# A helical minibinder against a 4-fold beta flower domain

The target is a 4-fold beta flower domain-containing protein from Alphaproteobacteria, and the sequence used here may be just one domain of it. The binding site combines a short helix near the C-terminus with neighbouring strands and loops.

Target sequence: MDFFDKGGKATCYTPDGEHLYGWTGKPVGYFSDDRVYAFNGKLLGWFSDGWLYDRKNKPALFSSDASGGPTKPVLSVLPVKSVRSVRPIKSVRQVAHVRPVKSLSWSQYSSALYFQQ

Starting binder, 76 residues: GPPLTEDQEDDLIFFGVYEQGLEATVKRLGAKIASGTASDKDRAAYNAAVAELNKPEHQATARMYEELERRRAAQQ

This is the structural model for those sequences.
């Protein structure tokens, strides 16, 4: 499953439905239930209906079949996926705050910056 | 120097995030090794993270990331 930013640029992907990678093969995050985490345990937001939501529950990145978010742009051509690097261990997860009211406004983190929240 | 493309900036951001994950692994598992509570799996994961951080390609990419940060700071 491939994820795109608000400009339609391919940003990250998951080969296994659990781990998130950049196109150069760097593991940067993972899913735990409906939540998205960095490997250092920081909560990044939520995954639902094909959307990656940020910590304020604003839509940041989307899959091609995503629904219920802002109007999707035209998608750019996918780059070639590089060989994946060794994953860090999953550190103790931050306790997730209550999921805020869902927004239809694009996140300020609609890019690789999603993973640096 | 020339401005980085969006792809180059994203790649460097992902590199920095990845390095943070590896450093967290080394810190947490290093503490377990020092306290005598590390399992064999913990030791293997520690050694893999250290080996990855020591790769020449990782050192070269870290230098590019530092250059990006210097350029962004100079533009402010």
């Amino acid at each position: 499953m491939d994820f795109f930013d608000k400009g339609g640029k391919a940003t990250c992907y998951t080969p296994d439905g659990e781990h998130l990678y950049g196109w150069t093969g760097k593991p940067v995050g993972y899913f735990s239930d409906d939540r998205v985490y960095a490997f250092n345990g920081k909560l990044l937001g939520w995954f639902s209906d094909g959307w990656l939501y940020d910590r304020k529950n604003k839509p940041a990145l989307f899959s091609s079949d995503a629904s219920g978010g802002p109007t999707k742009p035209v998608l750019s051509v996918l780059p070639v996926k590089s060989v994946r690097s060794v994953r860090p261990i999953k550190s103790v997860r931050q306790v997730a705050h209550v999921r805020p009211v869902k927004s239809l406004s694009w996140s300020q983190y609609s890019s690789a910056l999603y993973f640096q929240q | 120097g020339p401005p980085l493309t969006e792809d180059q900036e994203d790649d460097l951001i992902f590199f920095g995030v990845y390095e943070q994950g590896l450093e967290a692994t080394v810190k947490r598992l290093g503490a377990k090794i020092a306290s005598g509570t590390a399992s064999d799996k913990d030791r293997a994961a520690y050694n893999a993270a250290v080996a990855e951080l020591n790769k020449p390609e990782h050192q070269a990419t870290a230098r590019m990331y530092e250059e990006l940060e210097r350029r962004r700071a100079a533009q402010q």

All structures and outcomes described here were computed, and none was measured in an experiment.

In the starting model, the binder's first helix lay across the site. Its acidic N-terminal end met target Lys9, its middle faced target Val28 and the helical stretch from Ala112 to Gln116, and its far end reached the target loop around Pro88. Each mutant carried two changes to the binder and was compared with the running best, initially the starting design.

## 1. Leu22→Lys and Glu52→Gln

With Leu22→Lys and Glu52→Gln, the mutant ranked lower than the starting design. Lys22, in the first helix, still lay against target Pro88 as leucine had, but it brought a charge to a nonpolar contact. In the second helix, Gln52 did not hold the contact that glutamate had made with target Val86. Binder Tyr18 also stopped packing against Val86, and binder Leu29 against target Ile89, suggesting a general loosening along this loop.

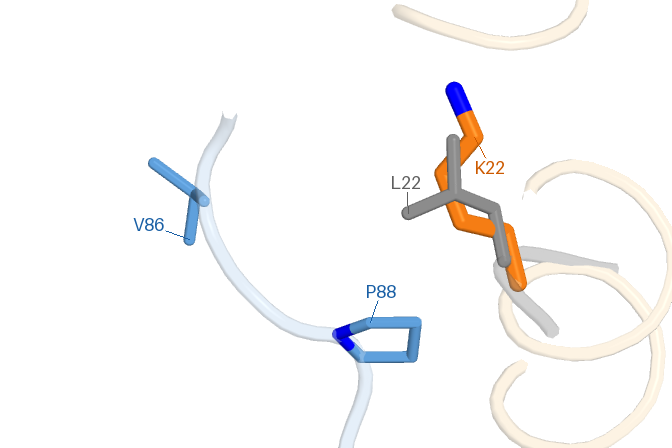
Leu22→Lys beside target Val86 and Pro88, with the old side chain in gray, the new one in orange and target residues in blue. Only one of the repeated predictions is pictured each time, with dashes for its possible hydrogen bonds; the text follows the consensus of the predictions, so the two can differ.

## 2. Asp10→Lys and Tyr65→Leu

The pairing of Asp10→Lys with Tyr65→Leu ranked far lower, and the binder could not be placed reliably. Asp10 had formed a salt bridge with target Lys9 and rested against target Ala112, whereas Tyr65, in the third helix, had only grazed target Gln116. Turning a salt bridge into a meeting of positive charges is the likelier cause, although the changes were not separated.

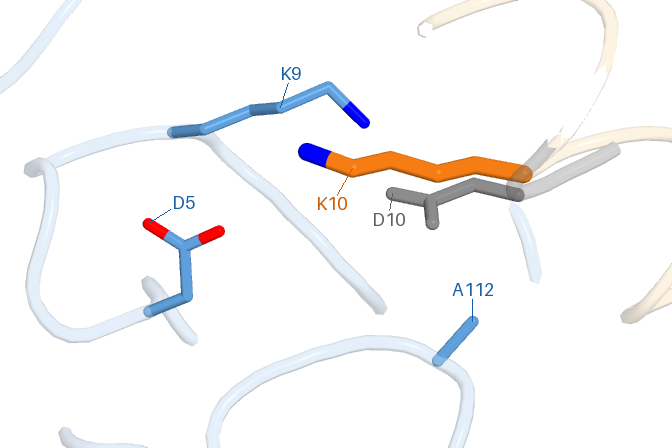
Asp10→Lys near target Asp5, Lys9 and Ala112, with the mutant laid onto the earlier design's pose.

## 3. Gly21→Trp and Leu22→Tyr

Gly21→Trp and Leu22→Tyr together ranked far lower, again with no dependable binding position. Gly21 had sat just within reach of target Phe39 and Pro88, and Leu22 had leaned on Pro88. A glycine so near the target may leave little room for a side chain, and adjacent aromatic rings could have kept the helix from seating.

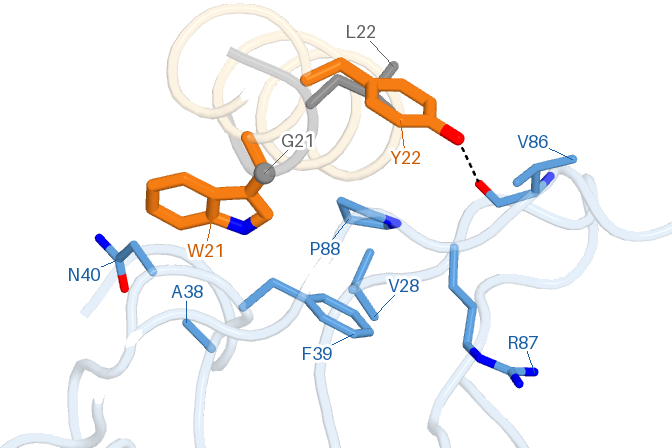
Gly21→Trp and Leu22→Tyr among target residues including Phe39, Asn40, Val86 and Pro88.

## 4. Phe14→Leu and Thr61→Val

The mutant carrying Phe14→Leu and Thr61→Val ranked higher and became the running best. Phe14, midway along the first helix, had contacted target Thr11, Gly22, Val28, Ala112 and Phe115. Leucine gave up Thr11 and Gly22 but kept the hydrophobic cluster of Val28, Ala112 and Phe115, where a smaller, flexible side chain may fit more comfortably. Position 61, in the third helix, had no lasting target contact in either form, though valine could have helped the binder's own fold.

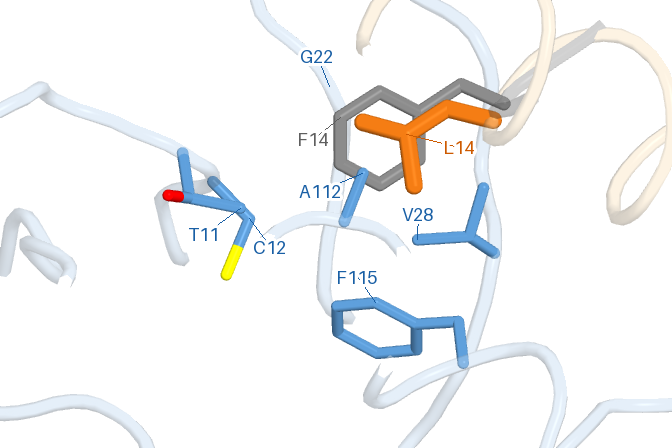
Phe14→Leu with target Thr11, Gly22, Val28, Ala112 and Phe115.

## 5. Leu14→Val and Glu69→His

Leu14→Val with Glu69→His ranked about level with the running best and was not kept. Valine retained target Val28 but traded Ala112 and Phe115 for Gly22 and Lys26, so the patch seemed to accommodate a shorter aliphatic side chain. In the third helix, His69 lost the marginal contact that glutamate had made with target Gln116.

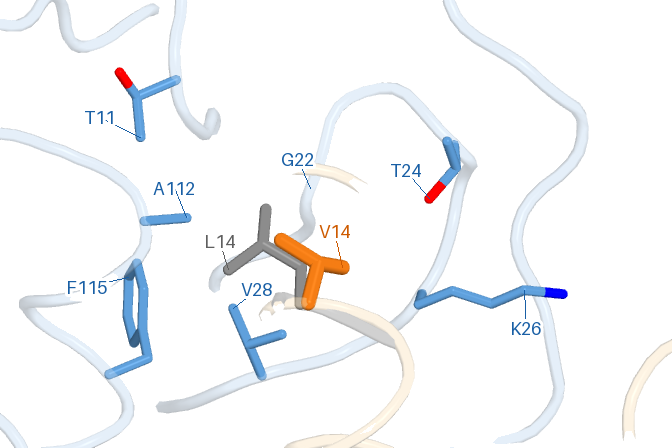
Leu14→Val with target Gly22, Lys26, Val28, Ala112 and Phe115.

## 6. Glu52→Thr and Tyr65→Ala

Combining Glu52→Thr and Tyr65→Ala gave a mutant that ranked higher, and both changes were carried forward. Thr52 only brushed target Val86, against which glutamate had packed. Ala65 gave up the hydrogen bond and packing that tyrosine had made with target Gln116 in the previous running best. Binder Leu22 also eased away from target Pro88, and binder Glu57 lost a salt bridge to target Lys26. These losses do not explain the gain, but they suggest that contacts from the second and third helices were dispensable.

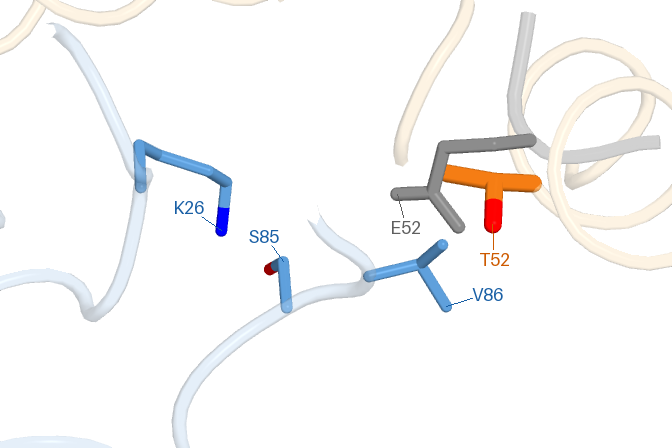
Glu52→Thr near target Lys26, Ser85 and Val86.

## 7. Asp7→Tyr and Leu22→Val

Asp7→Tyr and Leu22→Val ranked lower as a pair. Tyr7, near the start of the first helix, lay against target Lys9 and reached Pro79, but it could not replace aspartate's salt bridge to Lys9. Val22 kept only a faint contact with target Pro88. Binder Glu6 came up against Lys9, while binder Tyr18 lost its hydrogen bond to the backbone of target Val86. The added packing apparently did not repay the lost polar interactions.

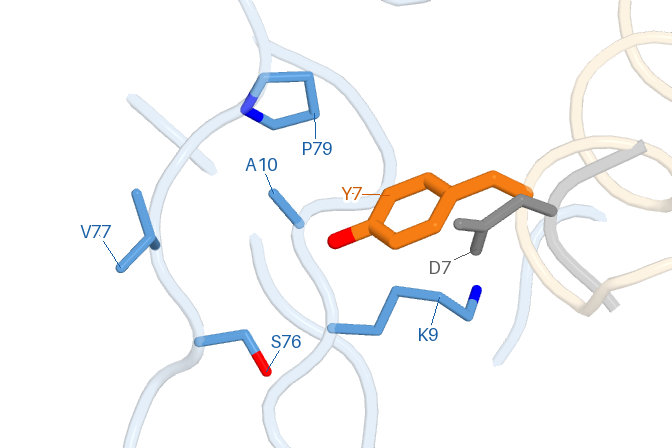
Asp7→Tyr with target Lys9, Ala10, Ser76, Val77 and Pro79.

## 8. Ile13→Trp and Leu22→Met

The mutant with Ile13→Trp and Leu22→Met also ranked lower. Ile13 had fitted against Ala112, Leu113 and Gln116 on the target's helix. Tryptophan kept Leu113 and Gln116, and its backbone gained a hydrogen bond to Gln116, but it lost Ala112. Met22 sat more firmly against target Pro88 than leucine had, and binder Asp10 no longer lay close to the like charge of target Asp5. Much of this looked favourable, so the contacts explain little; the indole may simply have been too bulky.

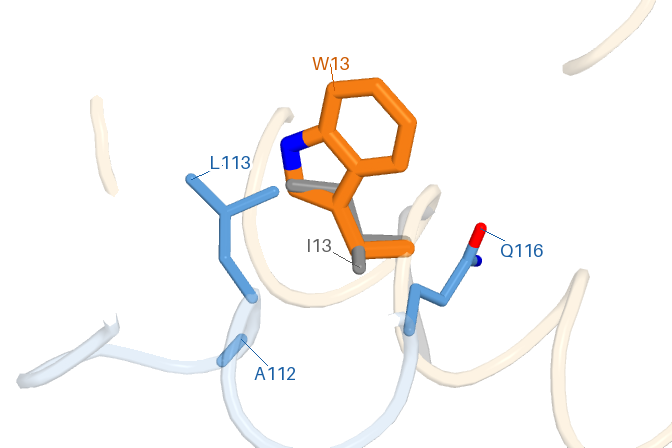
Ile13→Trp against target Ala112, Leu113 and Gln116.

## 9. Glu6→Lys and Leu29→Val

The ranking was essentially unchanged by Glu6→Lys and Leu29→Val, and neither was retained. Glu6 had been near the like charge of target Asp5. Lysine removed that pairing but came lightly into contact with target Lys9, another like charge. At the other end of the first helix, Val29 scarcely reached target Ile89, against which leucine had packed. Either both effects were small or they cancelled.

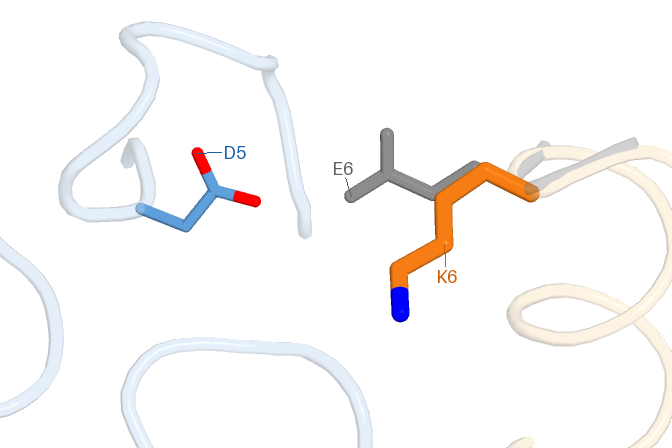
Glu6→Lys near target Asp5.

## 10. Leu14→Phe and Leu22→Gly

Leu14→Phe, accompanied by Leu22→Gly, ranked far lower. Phenylalanine regained target Thr11 and Gly22 alongside Val28, Ala112 and Phe115, while Gly22 of the binder remained only just in touch with target Pro88. Binder Asp7 stopped packing against target Lys9, binder Asp11 left target Thr24, and binder Asp10 moved away from target Asp5. The larger ring may have displaced that end of the helix, and glycine may have destabilised the helix itself.

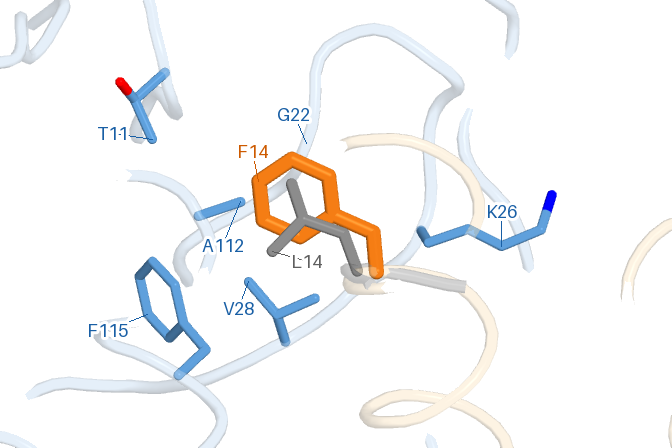
Leu14→Phe with target Thr11, Gly22, Lys26, Val28, Ala112 and Phe115.

## 11. Glu6→Met and Leu22→Tyr

With Glu6→Met and Leu22→Tyr, the design ranked far lower. Met6 escaped the charge of target Asp5 but found no regular partner. Tyr22 went beyond leucine's light touch, stacking against target Pro88 and hydrogen bonding to the backbone of target Val86. Binder Tyr18 lost those very interactions, and binder Thr25 lost its hydrogen bond to the backbone of target Ile89. The new tyrosine appeared to compete with Tyr18, making its own contacts at the expense of its neighbours.

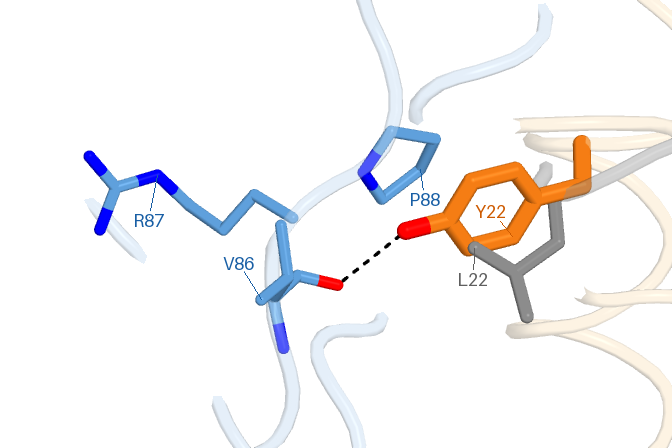
Leu22→Tyr beside target Val86, Arg87 and Pro88.

## 12. Lys41→Ser and His58→Phe

Lys41→Ser and His58→Phe ranked higher, giving a new running best. Neither position, in the second and third helices respectively, contacted the target consistently before or after. Binder Leu22 settled back against target Pro88, while binder Asp7 stopped packing against target Lys9 and binder Glu69 lost a hydrogen bond to target Gln116. The benefit was presumably indirect, perhaps from better support of the first helix within the binder.

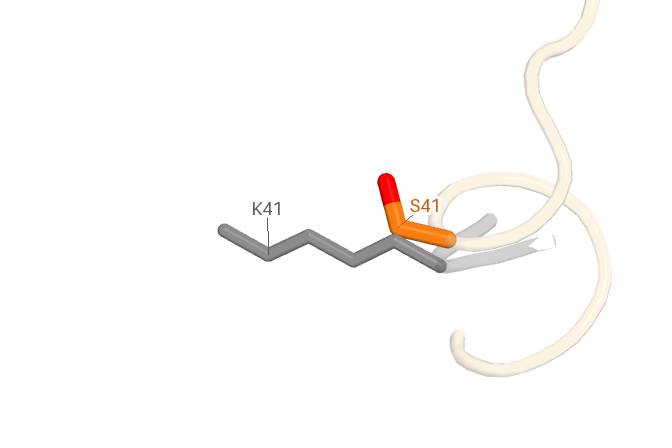
Lys41→Ser, with no target residue close enough to be drawn.

## 13. Ala24→Val and Thr52→Glu

Introducing Ala24→Val and Thr52→Glu produced a mutant that ranked lower. Ala24, in the first helix, had nestled against target Asn40; valine lost that contact and merely skimmed target Ser91. Glu52 hydrogen bonded to target Ser85, where threonine had had no persistent partner. Binder Val17, Tyr18 and Glu57 gained contacts with target Gln116, Val86 and Lys26 respectively, but binder Leu22 left target Pro88, and binder Glu6 drew away from target Asp5. A branched side chain at 24 may have shifted the helix.

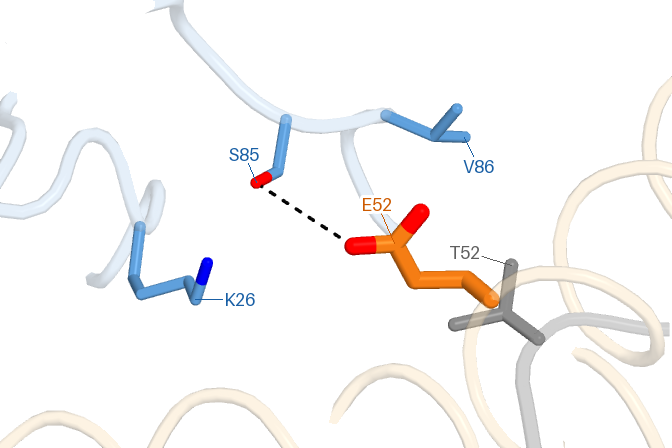
Thr52→Glu near target Lys26, Ser85 and Val86.

## 14. Glu19→His and Glu23→Gln

Glu19→His and Glu23→Gln left the ranking about where it was and were not carried forward. Both positions belong to the first helix, but neither engaged the target with the old or new side chain. Removing these negative charges seemed to matter little.

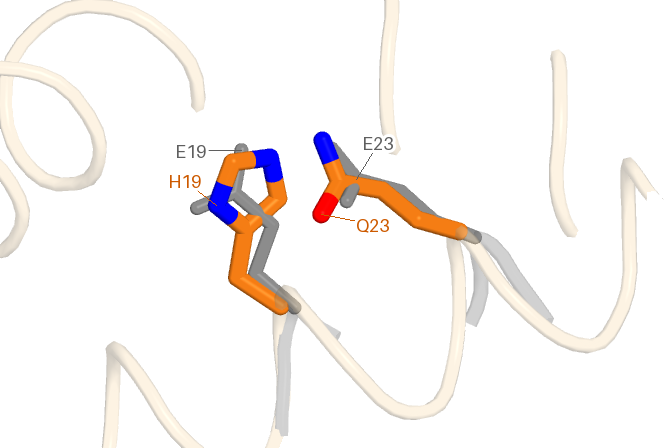
Glu19→His and Glu23→Gln, with no target residue near enough to be shown.

## 15. Glu23→Gln and Thr52→Glu

Glu23→Gln with Thr52→Glu ranked much the same as the running best, which stayed in place. Gln23 again remained clear of the target, and Glu52 added packing against target Val86 to no evident benefit. Since glutamate was tolerated here, Ala24→Val was the more probable cause of the drop in mutant 13. By similar reasoning, the gain in mutant 6 may have owed more to Tyr65→Ala, although the background differed.

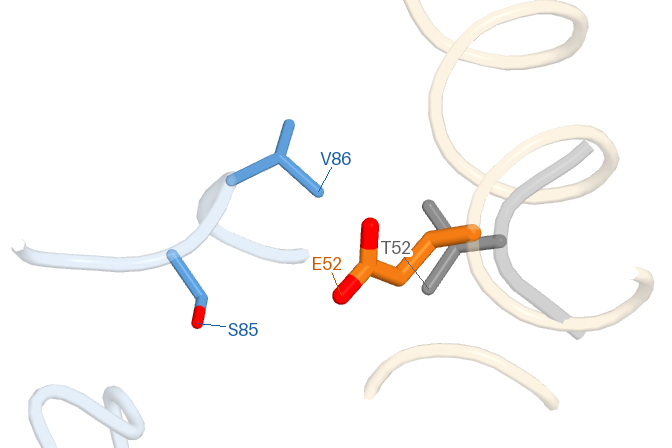
Thr52→Glu beside target Ser85 and Val86.

## 16. Leu14→Trp and Val17→Met

The mutant bearing Leu14→Trp and Val17→Met ranked far lower and docked in a different pose. Leu14 and Val17 had shared target Val28 and Phe115, with Leu14 also reaching Ala112. Trp14 instead lay against target Val86 and Arg87, and Met17 had no stable partner. The hydrophobic patch probably could not take so much added bulk at once.

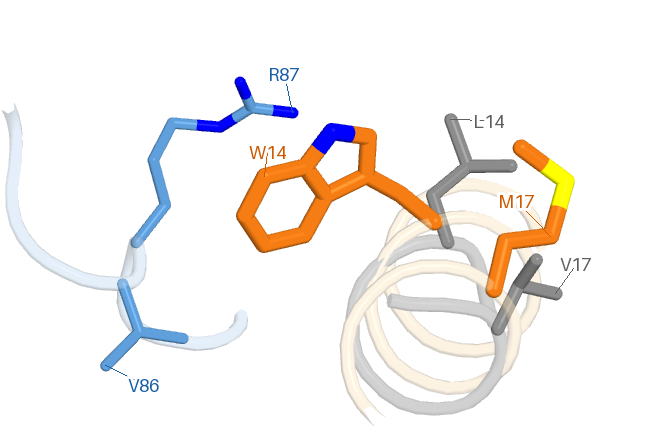
Leu14→Trp and Val17→Met with target Val86 and Arg87, the old binder laid onto the new pose.

## 17. Asp10→Leu and Gln20→Met

Asp10→Leu together with Gln20→Met ranked lower. Leu10 lay against target Lys9 and Ala112, but the salt bridge to Lys9 was gone. Met20, like the glutamine before it, only grazed target Asn40. Binder Asp11 lost target Thr24, and binder Glu6 moved away from target Asp5. Taken with mutant 2, this suggested that the negative charge at position 10 mattered.

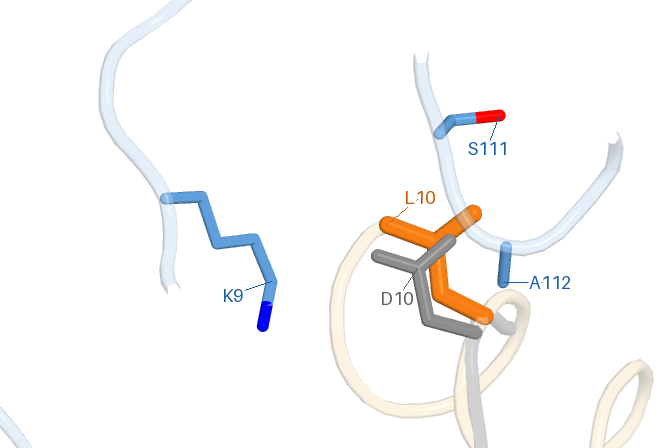
Asp10→Leu with target Lys9, Ser111 and Ala112.

## The final design and what the target favours

The best design overall was mutant 12, which ranked far higher than the start and had a confidently predicted interface. It carried Phe14→Leu, Lys41→Ser, Glu52→Thr, His58→Phe, Thr61→Val and Tyr65→Ala.

Final sequence: GPPLTEDQEDDLILFGVYEQGLEATVKRLGAKIASGTASDSDRAAYNAAVATLNKPEFQAVARMAEELERRRAAQQ

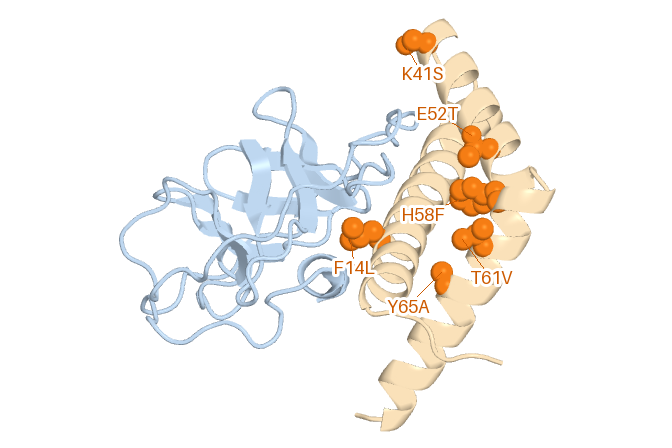
The whole final complex, with the target in pale blue, the binder in pale orange and the side chains that differ from the start as orange spheres.

The predictions favoured an interface carried almost entirely by the binder's first helix. At its start, they favoured acidic residues at 7 and 10, forming salt bridges with target Lys9. In the middle, they favoured modest aliphatic side chains: Ile13 against target Ala112, Leu113 and Gln116, and Leu14 and Val17 against target Val28 and Phe115. Farther along, Tyr18 and Thr25, never changed themselves, hydrogen bonded to the backbone of target Val86 and Ile89, and mutants that lost these bonds ranked lower. Gly21 and Ala24 appeared best left small, and every mutant that replaced Leu22, beside target Pro88, ranked lower.

Because changes came in pairs, these preferences remain inferences. The predictions argued against removing the acids facing target Lys9, placing tryptophan at binder positions 13, 14 or 21, and crowding Tyr18 with a tyrosine at 22. The second and third helices seemed more useful as support than as a source of contacts, and new contacts alone were a poor guide to predicted binding.